# Swapping side chains in an antibody against Nostrin

The target was the REM-1 domain of human Nostrin.

Target sequence: AMDKERRKSLLKPKLLRLQRDIEKASKDKEGLERMLKTYSSTSSFSDAKSQKDTAALMDENNLKLDLLEANSYKLSSMLAE

Starting antibody Fv, numbered sequentially along each chain: VH: QVQLQESGPGLVKPSETLSLTCTVSGFSVTSDDLHWVRQAPGKGLEWLGVIEKDGSTEYNTPFTSRLTISVDTSKNQFSLKLSSVTAADTAVYYCAREKPLSFGHWGQGTLVTVSS VL: EIVLTQSPDFQSVTPKEKVTITCRASQSVQKFLHWYQQKPDQSPKLLIKHAKRRLSGIPSRFSGSGSGTDFTLTINSLEAEDAATYYCQQIFHYPLTFGQGTKLEIK

The two are predicted to dock like this:
């Protein structure tokens, strides 16, 4: 019981930070979706590099979200033990 | 040559509706997202809202109940109506064209004074 | 709503000196921040888009840097014609927002 309670007190701050990071990455995803929608509807050659760079940011952000959510699930499972 | 020009009454009475028109040339009102921005005397820039090329609108939070932005494709114009105005709505009003993700073209601005 | 806070609000500067203006966003706007110059009785003029990309016709003494939440506009050798108010703008999330402005005057 003592080891379990100490473990929870060490893990809870980590879970809170993960949740904050997930929120930030989710907000970034919303913004990037709007940016990509704007580029796709304009179809300008002069914006091709900006569109490609923005798509790469979205791919990077989706990978980050996948990793954060997996870590959050794992940490939440440890806290429920 | 791309141009935007605001027009409308320079004086509006309190509680009435402020109505402005932006006439555009060199591009179609349906080809780009079109914005309204205002600037109270001596103050900074305040975004009011947008009409997107697909016809959807987004308004800044304080204006959601009072603001309407619309387009008239036959005249190549888009418009702003702001209801129930007060002295706090006294400002220079600008229309602006968004060419992806930046406001590269602005009208000259028109001062609207709200006064009895 | 994303708040953009500029610093300083006002600066009196000597020609030829380097001027730095900062813009801090309350949450990430990635690279989607722009800088405008506005002279008295004129419309804003776009200087820099996407944090760092200087527009055609803008003097090379203007540069931008930053990403995420912290951004900087630099004027490397101030000219008298650069006296104006400068605004940052984010276009990443609705509502679109501007910084409160930085007024530069010549000593």
């Amino acid at each position: 019981a003592m080891d379990k309670e100490r473990r929870k007190s060490l893990l809870k701050p980590k879970l809170l930070r993960l949740q904050r990071d997930i929120e930030k990455a989710s907000k970034d995803k919303e913004g990037l979706e709007r940016m990509l929608k704007t580029y796709s509807s304009t179809s300008s050659f002069s914006d091709a590099k900006s569109q490609k760079d923005t798509a790469a940011l979205m791919d990077e952000n989706n990978l980050k979200l996948d990793l954060l959510e997996a870590n959050s699930y794992k940490l939440s499972s440890m806290l429920a033990e | 040559q791309v141009q935007l020009q605001e027009s409308g009454p320079g004086l509006v009475k309190p509680s009435e509706t402020l109505s402005l028109t932006c006439t555009v040339s060199g591009f179609s009102v349906t080809s780009d997202d079109l914005h309204w921005v205002r600037q109270a005397p001596g103050k900074g820039l305040e975004w009011l809202g947008v009409i997107e090329k697909d016809g959807s609108t987004e308004y800044n939070t304080p204006f959601t109940s009072r603001l309407t932005i619309s387009v008239d494709t036959s005249k190549n114009q888009f418009s702003l109506k702001l209801s129930s105005v007060t002295a706090a709505d006294t400002a220079v009003y600008y229309c602006a064209r968004e060419k992806p993700l930046s406001f590269g073209h602005w009208g000259q601005g028109t001062l609207v004074t709200v006064s009895s | 709503e994303i708040v953009l806070t500029q610093s300083p609000d006002f600066q009196s500067v000597t020609p030829k000196e380097k001027v730095t203006i900062t813009c801090r966003a309350s949450q990430s706007v990635q690279k989607f921040l722009h800088w405008y110059q506005q002279k008295p009785d004129q419309s804003p003029k776009l200087l820099i888009k996407h944090a760092k990309r200087r527009l055609s016709g803008i003097p090379s003494r203007f540069s931008g840097s930053g990403s995420g939440t912290d951004f900087t506009l630099t004027i490397n050798s101030l000219e008298a014609e650069d006296a104006a108010t400068y605004y940052c703008q984010q276009i990443f999330h609705y509502p679109l927002t501007f910084g409160q402005g930085t007024k530069l005057e010549i000593k």

All structures and binding outcomes here were predicted by computer, not measured.

Design 1. Phenylalanine went in place of light Lys31, which had only grazed target Ser50, Asp53 and Thr54. Predicted affinity rose, and this became the running best. The ring rested against target Asp53, Thr54 and Leu57, and light Gln30 also reached that leucine. In this setting, a broad ring may have covered the helix better than a flexible, charged chain.

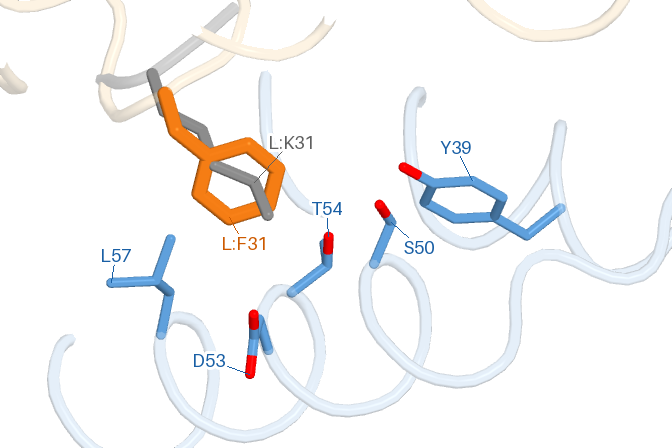
Phenylalanine (orange) in place of light Lys31 (gray), with target Tyr39, Ser50, Asp53, Thr54 and Leu57 (blue). Only one of the repeated predictions is pictured each time, with dashes for its possible hydrogen bonds; a bond that most other predictions lack is treated as absent in the text.

Design 2. Phenylalanine was put in place of light Leu96, which had brushed target Arg34. Predicted affinity fell, and the swap was dropped. The ring packed against the arginine, but light Arg53 lost its hydrogen bond to target Ser50. The extra bulk may have shifted how the antibody sat.

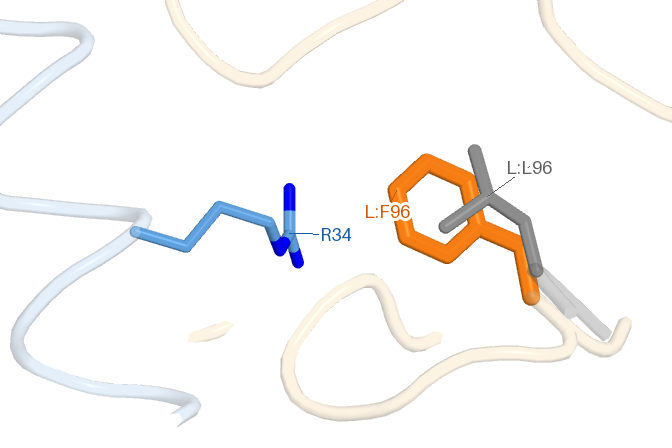
Phenylalanine in place of light Leu96, with target Arg34.

Design 3. Tyrosines went in place of heavy Lys53, which had skimmed target Ser41 and Thr42, and light His93, which had leaned on target Lys27. Predicted affinity decreased sharply, and neither was kept. The antibody could not be placed reliably, so no contacts explained the loss, and neither swap could be blamed alone.

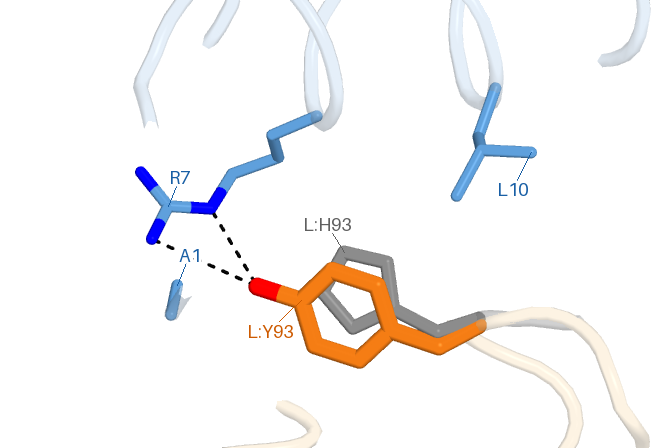
Tyrosine in place of light His93, with the previous binder overlaid on the new pose and target Ala1, Arg7 and Leu10 drawn.

Design 4. This design had asparagine in place of heavy Asp33, tyrosine in place of light Gln30 and phenylalanine in place of light Leu96. The aspartate had no lasting contact, the glutamine had met target Leu57, and the leucine had grazed target Arg34. Predicted affinity held about level, so design 1 remained the running best. Light Tyr30 lay against target Asp28 and Leu57 and hydrogen-bonded to the former, while light Phe96 met target Arg34. The other swaps may have offset the cost of that phenylalanine.

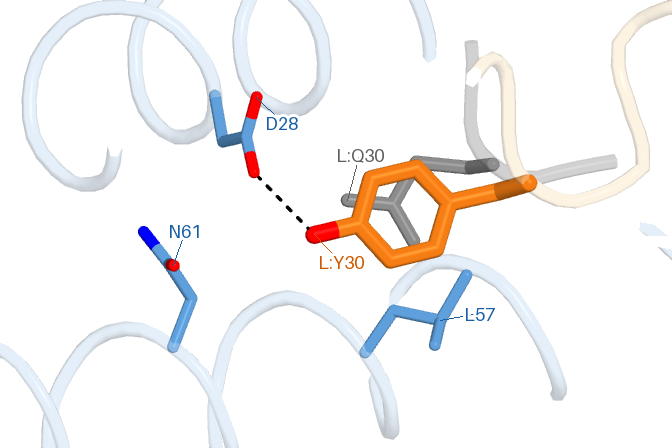
Tyrosine in place of light Gln30, with target Asp28, Leu57 and Asn61.

Design 5. Threonine went in place of light Gln30 and glycine in place of light His93, which had touched target Leu57 and Lys27 respectively. Predicted affinity hardly moved, and both were set aside. The threonine reached target Asp28, Leu32 and Leu57, but the glycine only brushed target Arg34, and light His50 lost its hydrogen bond to target Tyr39. Gains and losses plausibly cancelled.

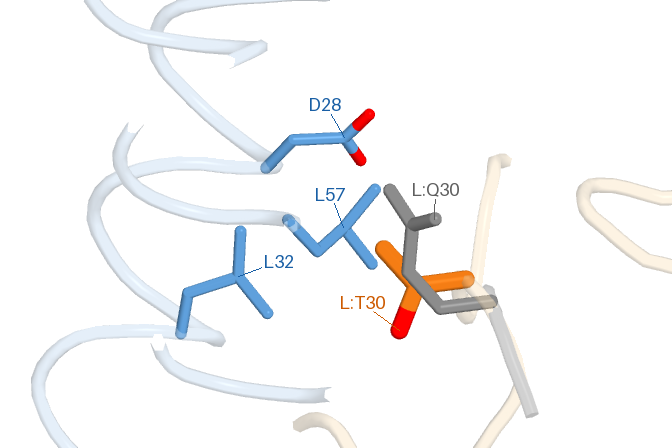
Threonine in place of light Gln30, with target Asp28, Leu32 and Leu57.

Design 6. The light chain took tyrosine in place of Gln30, glutamate in place of Leu55 and phenylalanine in place of Leu96. The first position had touched target Leu57, the second nothing consistently, and the third target Arg34 faintly. Predicted affinity decreased, leaving the running best unchanged. Both rings made the same contacts as in design 4, but light Lys49 lost its salt bridge to target Asp47, and light His50 its bond to target Tyr39. Those polar losses may have mattered, though no single swap could be tied to them.

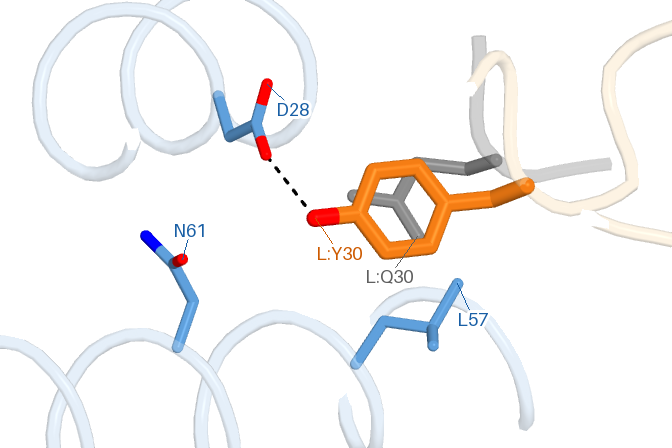
Tyrosine in place of light Gln30, beside target Asp28, Leu57 and Asn61.

Design 7. The heavy chain took asparagine in place of Asp33, which had no stable contact, and aspartate in place of Lys99, which had grazed target Thr42. Predicted affinity increased, making this the running best. The asparagine just reached target Thr38, the new aspartate found no steady partner, and heavy Lys53 settled against target Ser41. These small changes neither explained the gain nor showed which swap supplied it.

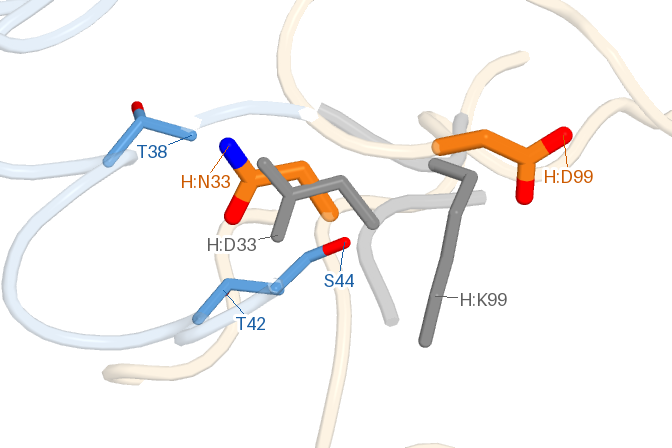
Aspartate in place of heavy Lys99 and asparagine in place of heavy Asp33, with target Thr38, Thr42 and Ser44.

Design 8. Lysine returned in place of light Phe31, which had covered target Asp53 and Leu57. Predicted affinity stayed much the same, and the phenylalanine was retained. The lysine made no lasting contact, but light Gln30 hydrogen-bonded to target Asp28, and light His93 to the backbone of target Lys27. These bonds may have compensated, suggesting that the ring's advantage depended on its surroundings.

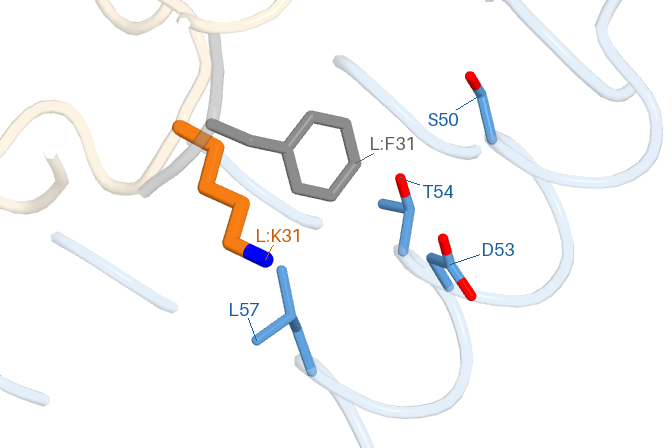
Lysine in place of light Phe31, with target Ser50, Asp53, Thr54 and Leu57.

Design 9. Glutamate went in place of light Phe92, and tryptophan in place of light Leu96. The phenylalanine had lain across target Asp28, Gly31, Leu32 and Met35, its backbone bonded to target Arg34, which the leucine had brushed. A steep fall in predicted affinity followed, and both swaps were discarded. No dependable pose emerged. Charge on a largely nonpolar patch, crowding by tryptophan, or both could have been responsible.

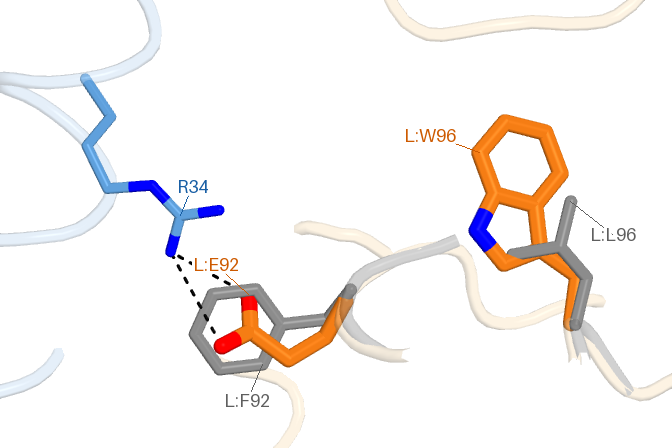
Glutamate in place of light Phe92 and tryptophan in place of light Leu96, with target Arg34 and the previous binder overlaid on the new pose.

Design 10. Lysine went in place of heavy Asp99, tyrosine in place of light Gln30 and leucine in place of light His93. The aspartate had lacked a steady partner, while the glutamine had touched target Leu57 and the histidine target Lys27. Predicted affinity rose slightly, and all three entered the running best. The tyrosine spanned target Asp28 and Leu57, hydrogen-bonding to the former. The leucine skimmed target Lys27, Gly31 and Arg34, and the lysine made no stable contact. A ring with a hydroxyl plausibly suited that mixed acidic and nonpolar spot, but its contribution was not isolated.

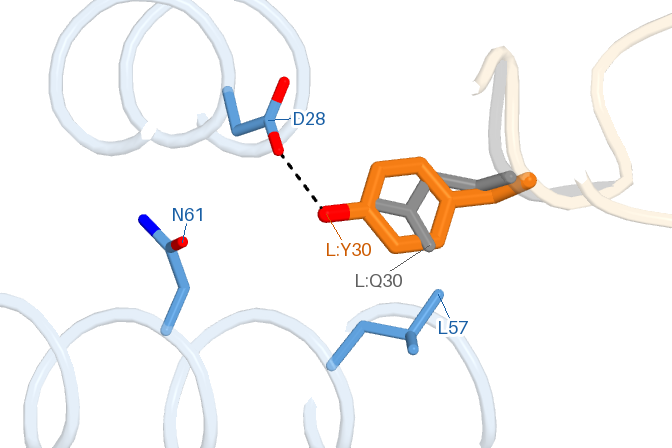
Tyrosine in place of light Gln30, near target Asp28, Leu57 and Asn61.

Design 11. The light chain took isoleucine in place of Phe31, glutamine in place of Tyr94 and glutamate in place of Leu96. The phenylalanine had covered target Ser50, Asp53 and Leu57, and the tyrosine had pressed on target Arg34, which the leucine had grazed. Predicted affinity fell a long way, and none was kept. The isoleucine only brushed target Ser50, while the glutamine and glutamate met the arginine much as their predecessors had. Losing two rings and adding a charge may all have contributed.

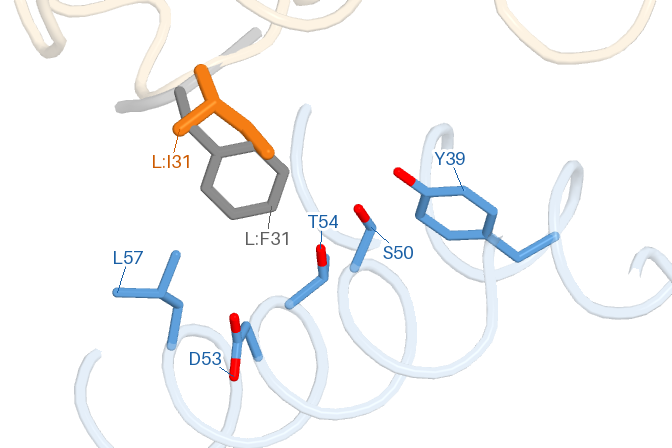
Isoleucine in place of light Phe31, with target Tyr39, Ser50, Asp53, Thr54 and Leu57.

Design 12. Valine was put in place of light Ile91, whose backbone had hydrogen-bonded to target Arg34. With predicted affinity essentially unchanged, the isoleucine stayed. The bond survived, probably because a similar branched side chain left the backbone in position.

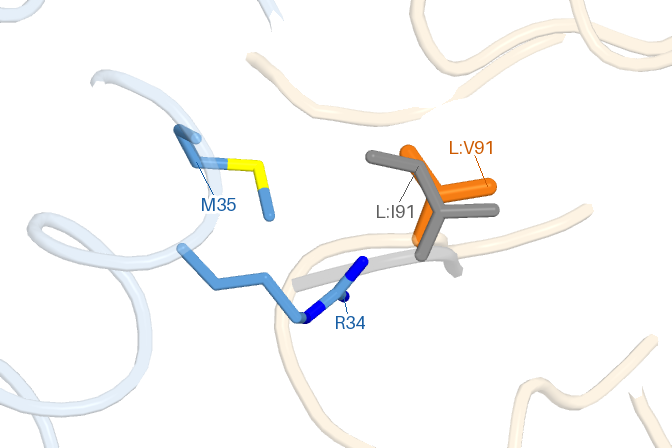
Valine in place of light Ile91, with target Arg34 and Met35.

Design 13. Glutamate went in place of light Tyr94, which had rested on target Arg34. Predicted affinity decreased, and the swap was dropped. The glutamate kept that contact and added a salt bridge to the arginine. The charge pair may not have repaid the cost of stripping water from a carboxylate and giving up a ring.

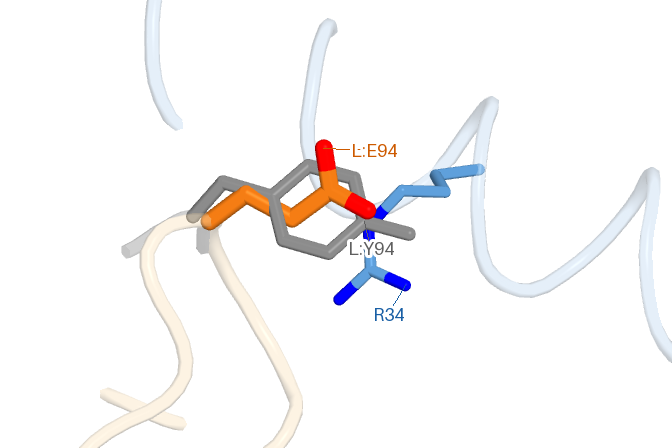
Glutamate in place of light Tyr94, with target Arg34.

Design 14. Tryptophan came next in place of light Tyr94, the ring against target Arg34. There was little change in predicted affinity, so tyrosine remained. Tryptophan packed against the same arginine. Together with design 13, this suggested a preference for an aromatic face, which can interact favorably with arginine's flat, positive end.

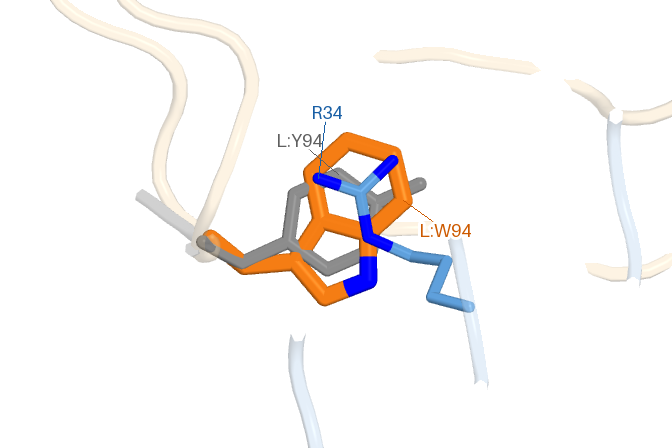
Tryptophan in place of light Tyr94, with target Arg34.

Design 15. Aspartate went in place of light Leu93, which had made glancing contact with target Lys27, Gly31 and Arg34. Predicted affinity fell sharply, and the leucine stayed. The aspartate formed a salt bridge with target Lys27, but light Phe92 lost contact with target Asp28. Repulsion between the two acids, or disturbance of the neighboring ring, may have outweighed the bridge.

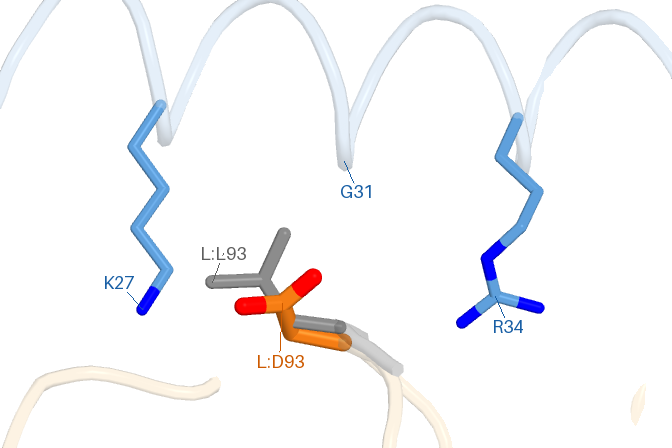
Aspartate in place of light Leu93, with target Lys27, Gly31 and Arg34.

Design 16. Serine went in place of light Ile91 and asparagine in place of light Phe92. Both old residues had bonded to target Arg34 through their backbones, and the ring had covered target Asp28, Gly31 and Leu32. Predicted affinity decreased greatly, and neither swap was kept. The pose was too uncertain to interpret, though small polar residues may have removed packing that the loop relied on.

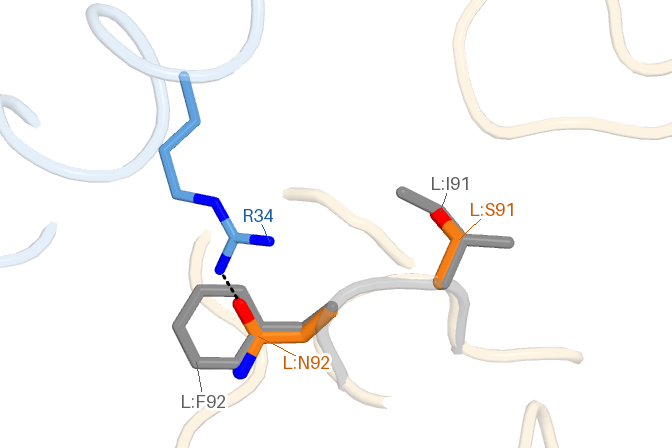
Asparagine in place of light Phe92 and serine in place of light Ile91, with target Arg34 and the previous binder overlaid on the new pose.

The best overall was design 10, with predicted affinity far above that of the start. It differed from the starting antibody at heavy Asn33 and light Tyr30, Phe31 and Leu93.

Final sequence: VH: QVQLQESGPGLVKPSETLSLTCTVSGFSVTSDNLHWVRQAPGKGLEWLGVIEKDGSTEYNTPFTSRLTISVDTSKNQFSLKLSSVTAADTAVYYCAREKPLSFGHWGQGTLVTVSS VL: EIVLTQSPDFQSVTPKEKVTITCRASQSVYFFLHWYQQKPDQSPKLLIKHAKRRLSGIPSRFSGSGSGTDFTLTINSLEAEDAATYYCQQIFLYPLTFGQGTKLEIK

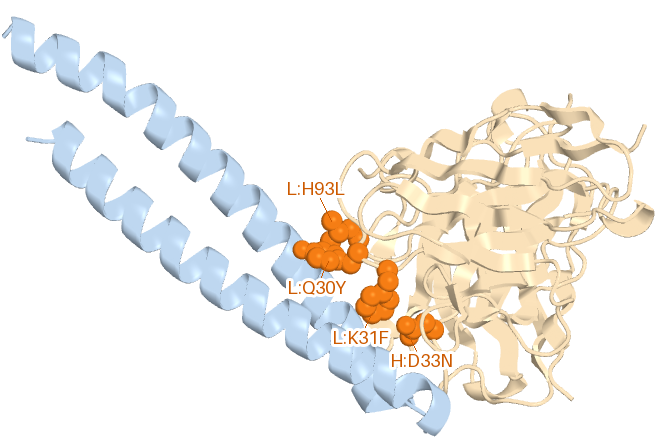
The final complex, with the target pale blue, the binder pale orange and side chains that differ from the start as orange spheres.

The predictions favored light-chain rings laid against the target's helices: Tyr30 on target Asp28 and Leu57, Phe31 on target Ser50, Asp53 and Leu57, Phe92 over target Gly31 and Leu32, and Tyr94 on target Arg34. Some latitude remained in the light chain, since tryptophan served about equally at 94, valine at 91 and, in one setting, lysine at 31. The backbones of light 91 and 92 also held target Arg34.

Several contacts were never tested by swaps. Heavy Leu101 and light Phe32 supplied nonpolar packing around target Met35, heavy Asp54 paired with target Lys37, light Lys49 and Arg53 paired with target Asp47, and light His50 hydrogen-bonded to target Tyr39.

The predictions disfavored acids at light 93 and 94, even when they formed salt bridges, and preferred leucine to phenylalanine at light 96. Both designs that removed light Phe92 lost much predicted affinity, although each carried a second swap. Overall, they favored keeping light 91 to 96 uncharged, with aromatic side chains at 92 and 94.